# Designing a minibinder against a Streptomyces AsnC family protein

The target is a Streptomyces protein of the AsnC family of transcriptional regulators, or possibly one domain of it. Its binding site combines the N-terminal stretch with a neighbouring patch of strand, loop and helix residues.

Target sequence: MRVDPAALGWETEGFIEIYCSRNTSPDAIKQGLARYPEIASASTVTGEADAVVQVFAADMRHFEQVLERIAGEPYVERTKSVLVLSPLLRRYSAEAPPA

Starting design, an 84-residue helical minibinder: SAAELAELKRRVRDPMEETQGYLLELAESEEQKRELDAFYDSWYRRLDAIEGSPYLLMFQMREALQARFPGLMDRLMEAVRASQ

Backbone model:
């Protein structure tokens, strides 16, 4: 049996820290991020960044496209991202999000 | 947008269907084939219903697949390595 590894669909997971312009509200961030079906979760956070976004994409190229689109949002001044190499621990069962 | 979500659902469904096909070829019994089909049917229904993040769903399905059919997944990964 010959198996094409691309057919298995090895998705890319990453986290994007968003640094916003002054006077950007959490609602403005939420409304902007809602346009991205690749986003699994987003939260406002303490520290230097304003928000952290978890993204699942088809591959590195797709992840970069999402990152570029987010970086181009009017409320975003800069971004900082990391890719997940290996998940080490997840305690929650996988459930479809509410429709 | 709704169109972007629908396109990502299609992009995720293709490898799901192709992987299902490979696993059915590796299945050791008719009962295991029926279990695989039921497993995938449930995940296809979930994919159709979600309102976001199809690639998270595919990741979740792959974890569930490994947990439920670990022997088949090991054989599939062996076949992948042999094809490299």
């Amino acid at each position: 049996m010959r198996v094409d590894p691309a057919a298995l669909g090895w998705e890319t997971e990453g986290f994007i820290e968003i640094y916003c312009s002054r006077n950007t509200s959490p609602d403005a961030i939420k409304q902007g991020l809602a346009r991205y079906p690749e986003i699994a979760s987003a939260s406002t956070v303490t520290g230097e960044a304003d928000a952290v976004v978890q993204v699942f994409a088809a591959d590195m190229r797709h992840f970069e496209q999402v990152l570029e689109r987010i970086a181009g949002e009017p409320y975003v001044e800069r971004t900082k991202s990391v890719l997940v190499l290996s998940p080490l621990l997840r305690r929650y069962s996988a459930e479809a999000p509410p429709a | 947008s709704a169109a972007e979500l629908a396109e990502l659902k299609r992009r995720v469904r293709d490898p799901m269907e192709e992987t299902q096909g490979y696993l059915l070829e590796l299945a050791e019994s008719e009962e295991q084939k029926r279990e695989l089909d039921a497993f995938y049917d449930s995940w296809y229904r979930r994919l159709d219903a979600i309102e976001g993040s199809p690639y998270l769903l595919m990741f979740q399905m792959r974890e569930a697949l490994q947990a439920r059919f670990p022997g088949l997944m090991d054989r599939l990964m062996e076949a992948v390595r042999a094809s490299q």

All structures and changes in binding described here come from computation, not from experiment. Each design is made from the best one so far, called the baseline, and is compared with it. Mutations are always in the binder, and target residues are marked as such.

## Helices 1 and 3 and the loop before helix 3

What do L8F and E18A, both in helix 1, do to the starting design?

Result: The pair is expected to reduce affinity. In the baseline, binder L8 rests against target P37 and E38, and E18 against target A7. Phenylalanine may crowd the first spot, or alanine may fall short of the second, but the mutant cannot be placed reliably enough to tell.

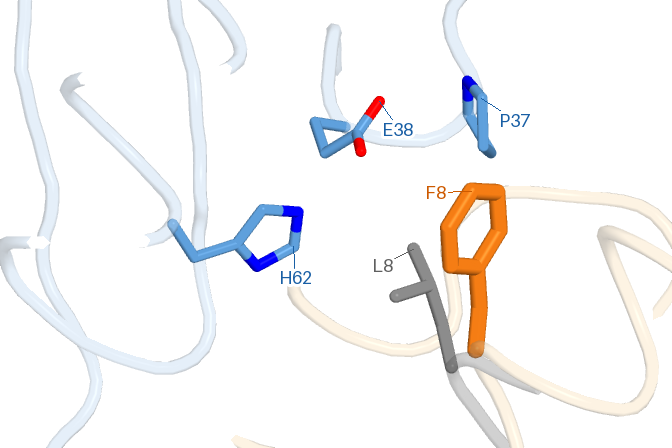
L8F beside target P37, E38 and H62, with the old side chain in gray, the new one in orange and target residues in blue. Each close-up shows one of several predicted models, with close polar atoms joined by dashes; some don't hold up in repeat predictions, and the text doesn't count them.

How does E18V in helix 1 fare together with R62Y in helix 3?

Result: This design is predicted to bind far worse. Binder R62 normally hydrogen-bonds to the backbone of target L8 and G9, lies against target W10 and forms a salt bridge with target E11. The mutant's contacts are uncertain. Tyrosine cannot supply the positive charge, a plausible cost, although valine at 18 may also contribute.

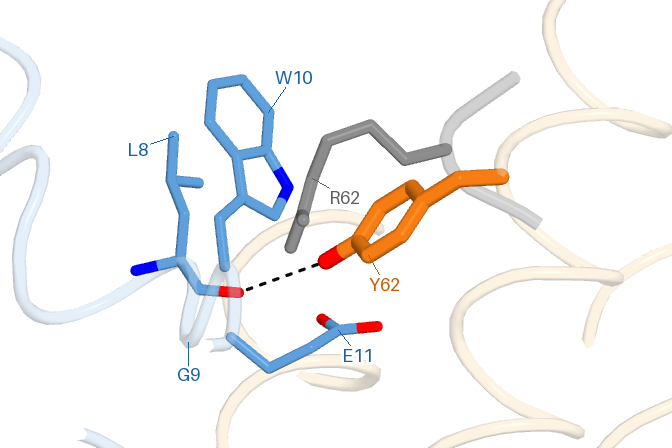
R62Y with target L8, G9, W10 and E11.

What about E51D, in the loop before helix 3, combined with Q60E in that helix?

Result: A large drop in affinity is expected. Binder E51 has no lasting contact with the target, while Q60 touches target A94. An added negative charge could be unwelcome near target E95, but no dependable complex emerges, and this design alone cannot separate the mutations.

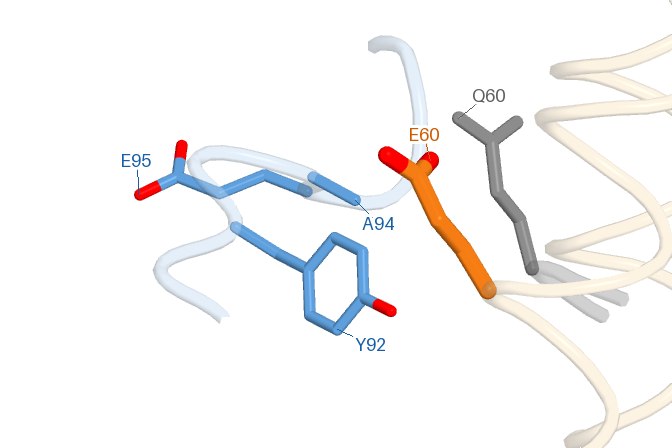
Q60E near target Y92, A94 and E95.

What happens when E18Y and E63F put aromatic rings on helices 1 and 3?

Result: Predicted binding is much worse, with no clear placement on the target. In the baseline, E18 meets target A7 and E63 only grazes target R90. Either the added bulk or the loss of negative charge could be responsible.

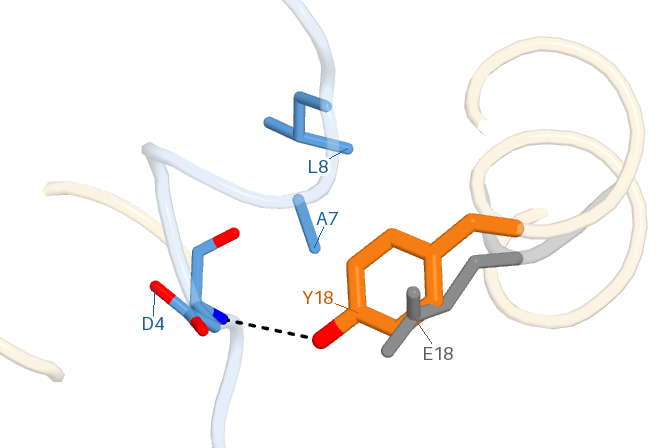
E18Y alongside target D4, A7 and L8.

How does helix 3 respond to L56W alone?

Result: The mutation is expected to reduce affinity sharply. Binder L56 sits against target A40 and F56, both strand residues. Tryptophan is also hydrophobic but much larger, so a poor fit is a reasonable inference, though where its ring would lie is unresolved.

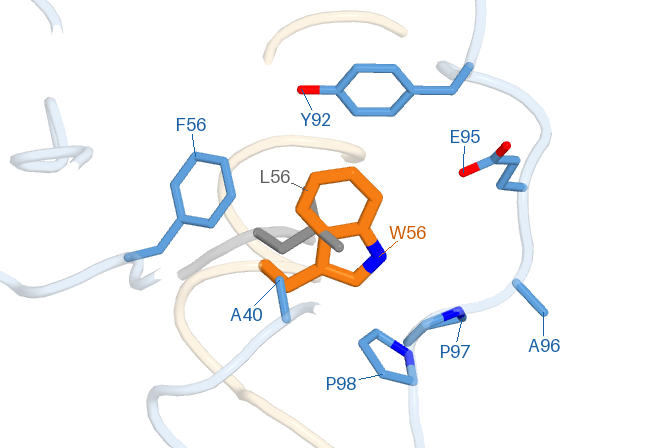
L56W with target A40, F56, Y92 and the stretch from E95 to P98.

What does E51D do by itself?

Result: The design is predicted to bind worse, and its position on the target is uncertain. Contacts do not explain this, since binder E51 has no steady partner there. The loss is smaller than with E51D and Q60E together, which suggests that Q60E adds a cost in that pair.

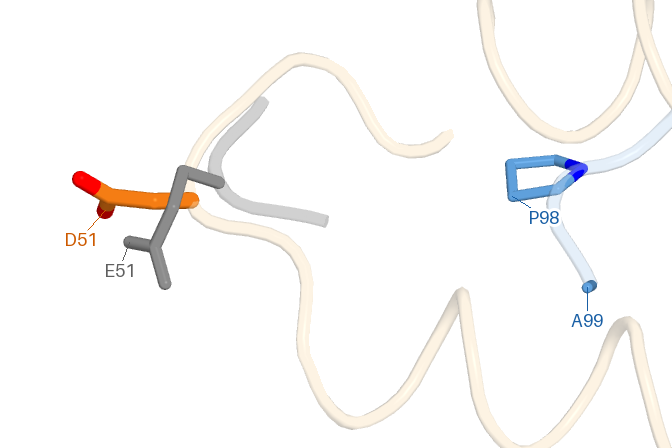
E51D shown with target P98 and A99.

What comes of pairing Y22F in helix 1 with Q60H in helix 3?

Result: Affinity is expected to fall steeply. Binder Y22 lies against target M1 and V3, and Q60 against target A94. Phenylalanine keeps the ring but drops the hydroxyl, while histidine replaces a flexible amide with a ring. Without a trustworthy model of the new complex, the cause stays open.

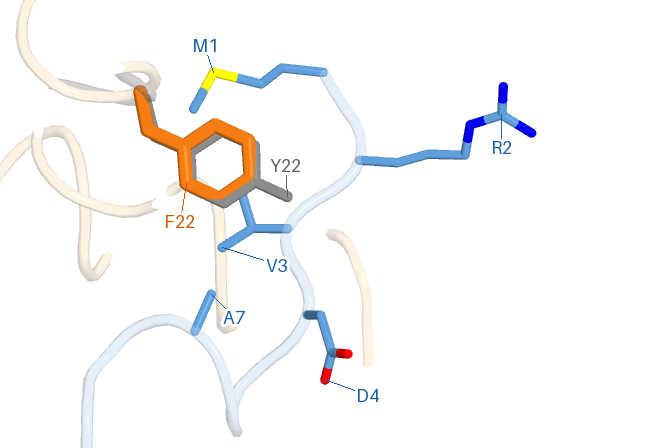
Y22F beside target M1, R2, V3, D4 and A7.

And if Y22F is instead paired with R11A, also in helix 1?

Result: This design too is predicted to bind far worse, and it settles into no convincing arrangement. Binder R11 only brushes target A58 and H62 in the baseline. Suspicion falls on the missing tyrosine hydroxyl, common to both designs, but neither isolates Y22F.

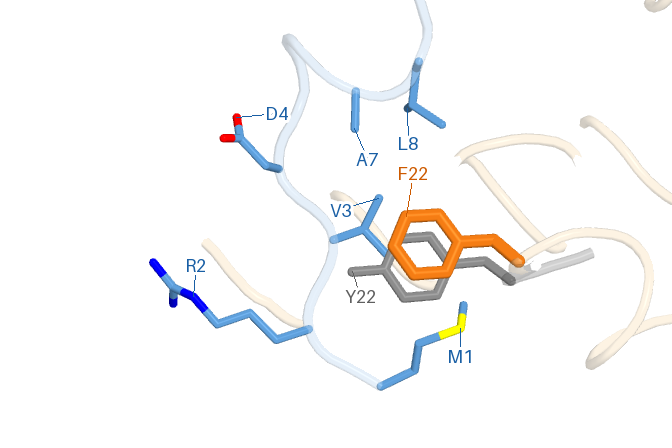
Y22F with target M1 through D4, A7 and L8.

What is the effect of reversing a charge on helix 3 with R62D?

Result: The reversal is expected to reduce affinity greatly. The new contacts cannot be read with confidence, but aspartate's side chain cannot donate arginine's hydrogen bonds to the target backbone, and it would face target E11 with a like charge. As with R62Y, the likely lesson is that this position needs a long, positive side chain.

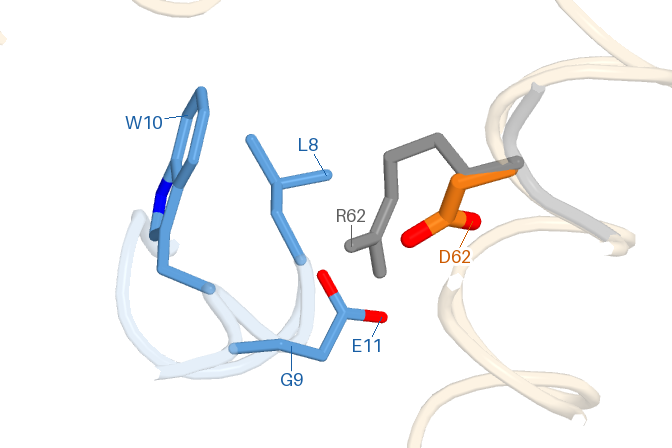
R62D next to target L8, G9, W10 and E11.

## The edges of the interface

How do L8N in helix 1 and Q84V at the binder's C-terminus compare with the baseline?

Result: Together they are predicted to weaken binding, leaving the bound arrangement in doubt. Binder Q84 hardly reaches target P37's side of the site at all, making only glancing contact with target P5, whereas binder L8 covers target P37 and E38. Leucine may suit that spot better than polar asparagine or bulky phenylalanine, though each replacement comes with a second mutation.

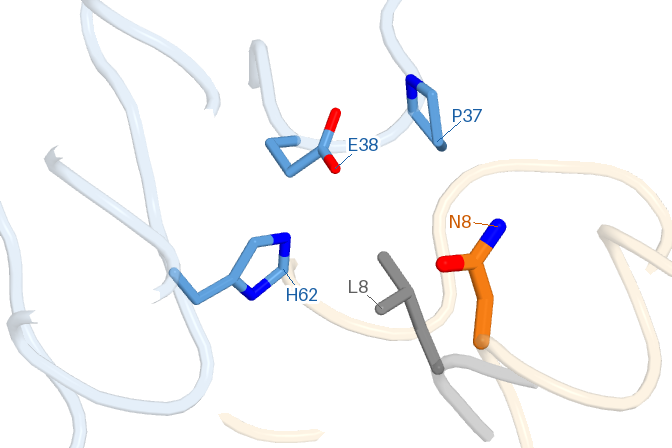
L8N near target P37, E38 and H62.

What does an aromatic residue do in the loop before helix 3, as in E51Y?

Result: Much worse binding is predicted. The baseline contacts again offer no explanation, and the mutant's are unreliable. Since aspartate also does poorly, glutamate's length and charge may both matter, perhaps for the shape of the loop.

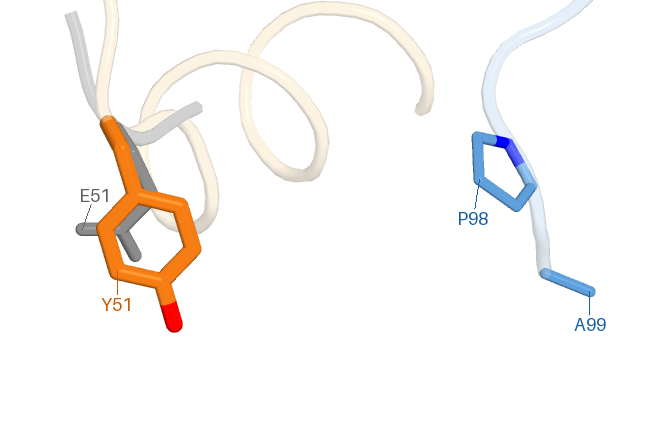
E51Y shown with target P98 and A99.

What about L26Y, toward the end of helix 1?

Result: It is expected to reduce affinity substantially, so the starting design remains the baseline. Binder L26 makes a hydrophobic contact with target M1. A larger ring with a polar tip may fit badly there or disturb the binder's own packing, but the modelled complex is too uncertain to say.

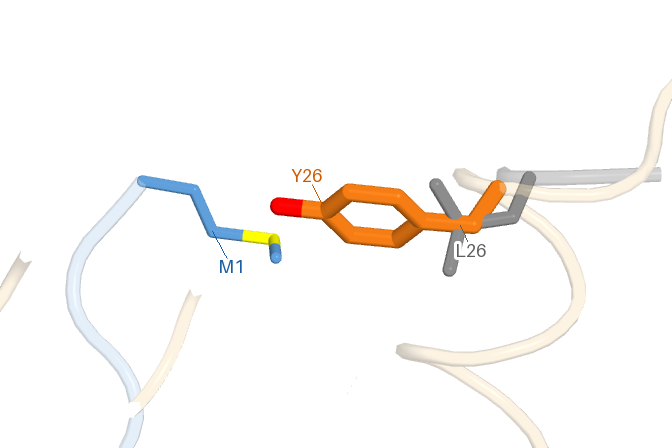
L26Y beside target M1.

## Around the target's N-terminal stretch

What happens with P15R, in the middle of helix 1?

Result: This design is predicted to bind far better and becomes the baseline. Proline rests against target L8 and G9, whereas arginine donates a hydrogen bond to the backbone of target A6. That bond may help, as may removing a proline from within a helix.

Contacts also shift elsewhere. Binder S1 gains a backbone hydrogen bond with target R35, binder E4 meets target P37, and E18 comes near the like charge of target D4. Meanwhile Y22 loses touch with target M1, M77 with target W10, and R62 gives up its hydrogen bond to target G9. The benefit may therefore reflect a broader reseating of the binder.

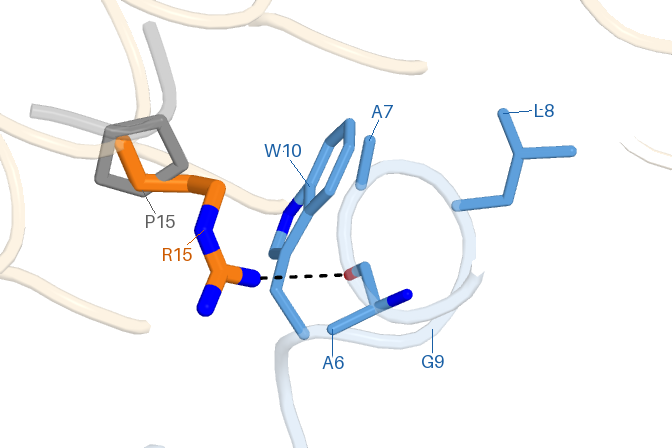
P15R with target A6, A7, L8, G9 and W10.

With R15 in place, what do T19I in helix 1 and S83Q in helix 4 do?

Result: They are expected to enhance affinity greatly, and both are carried into the baseline. Where threonine scarcely reaches target A7, isoleucine packs against it. Glutamine keeps serine's hydrogen bond to the backbone of target V3 and adds packing with target R2 and V3. Both plausibly tighten the fit around the target's N-terminus, and neither can take sole credit.

Elsewhere, binder R15 settles against target A7, and Y22 trades that residue for target M1. Binder M58 gains contact with target E11, while F59 moves away from target E11 and P87.

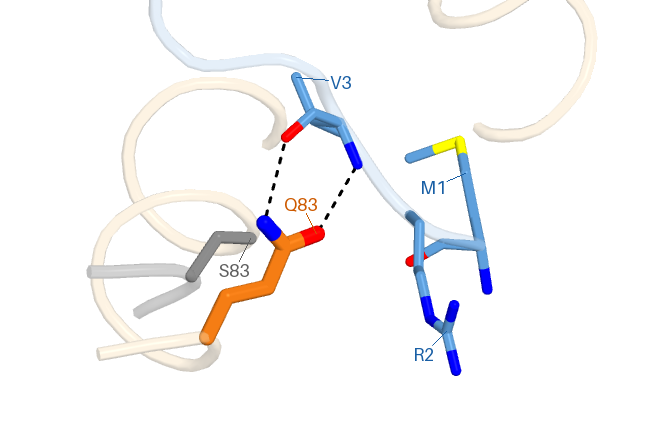
S83Q alongside target M1, R2 and V3.

## The binding face of helix 3

What follows from exchanging one positive side chain for another with R62K?

Result: The lysine design is predicted to bind worse, so arginine stays. In the current baseline, R62 hydrogen-bonds to the backbone of target A7 and G9, touches target W10 and E11, and forms a salt bridge with the latter. Lysine keeps all of this, and binder L8 even gains contact with target H62, so the contacts do not explain the loss. Arginine's broad, flat charged group may make the same interactions with better geometry.

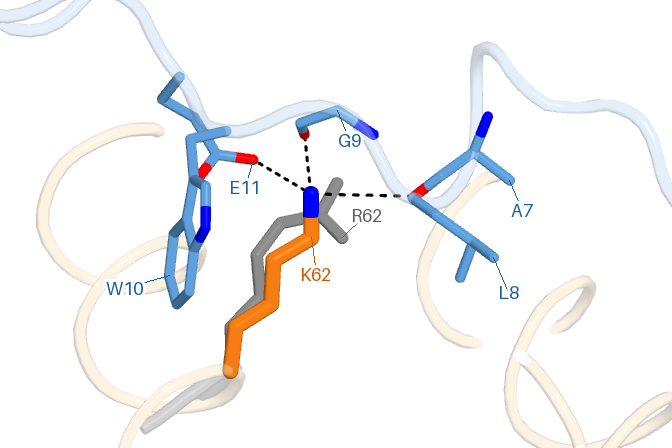
R62K with target A7, L8, G9, W10 and E11.

How does a smaller hydrophobic residue fare, as in L56V?

Result: A large loss of affinity is expected, with no well-defined complex. Binder L56 lies against target F56 in the baseline. Valine is shorter and less suited to a helix, and since tryptophan also fares badly, the position seems to need leucine's size and shape.

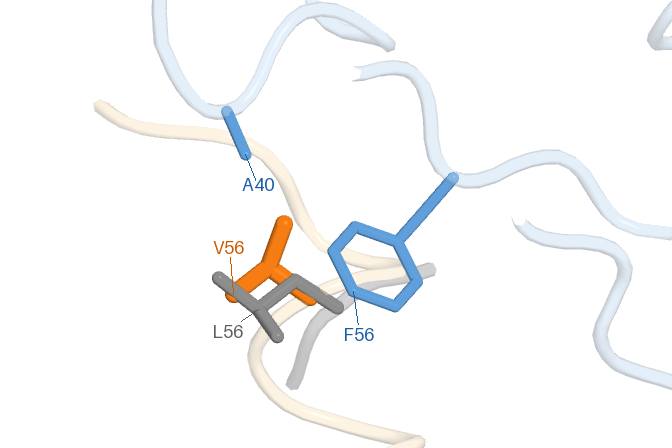
L56V near target A40 and F56.

## The whole interface

The best design carries P15R, T19I and S83Q. It is predicted to bind far better than the starting design, and its interface is modelled with confidence.

Final sequence: SAAELAELKRRVRDRMEEIQGYLLELAESEEQKRELDAFYDSWYRRLDAIEGSPYLLMFQMREALQARFPGLMDRLMEAVRAQQ

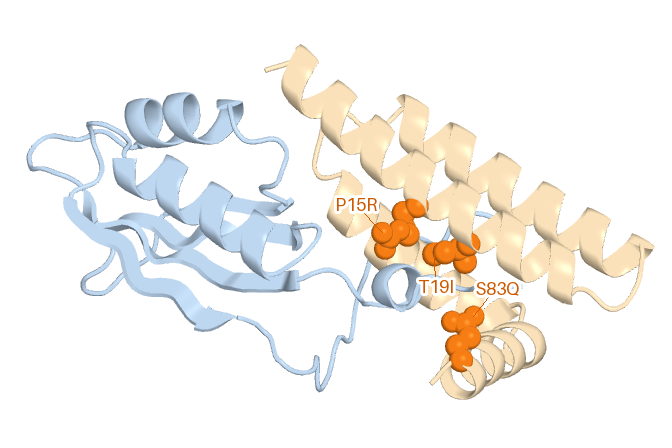
The final complex, with the target in pale blue, the binder in pale orange and the side chains changed by P15R, T19I and S83Q as orange spheres.

The predictions favor a binder that holds the target's N-terminal stretch with helices 1 and 4. That means arginine rather than proline at 15, along with hydrophobic I19 and hydrogen-bonding Q83, which are supported as a pair. In the final model, R15 and I19 both lie against target A7, and the earlier bond to target A6 is no longer seen. Binder Y22 and L26 cover target M1, while L76 and V80 meet target V3 and L8.

On helix 3, they favor arginine at 62, to pair with target E11 and bond to the nearby backbone, and a medium-sized hydrophobic leucine at 56 against target F56. The binder's aromatic Y55 and F59 share that surface, though neither is varied here.

They argue against changing the size of residue 56, replacing R62 even with lysine, or putting tyrosine at 26. Binder L8, E18, Y22 and Q60 also seem best kept, on the weaker evidence of paired mutations. Finally, they favor keeping binder E51, a reminder that a residue with no steady target contact is not necessarily free to change.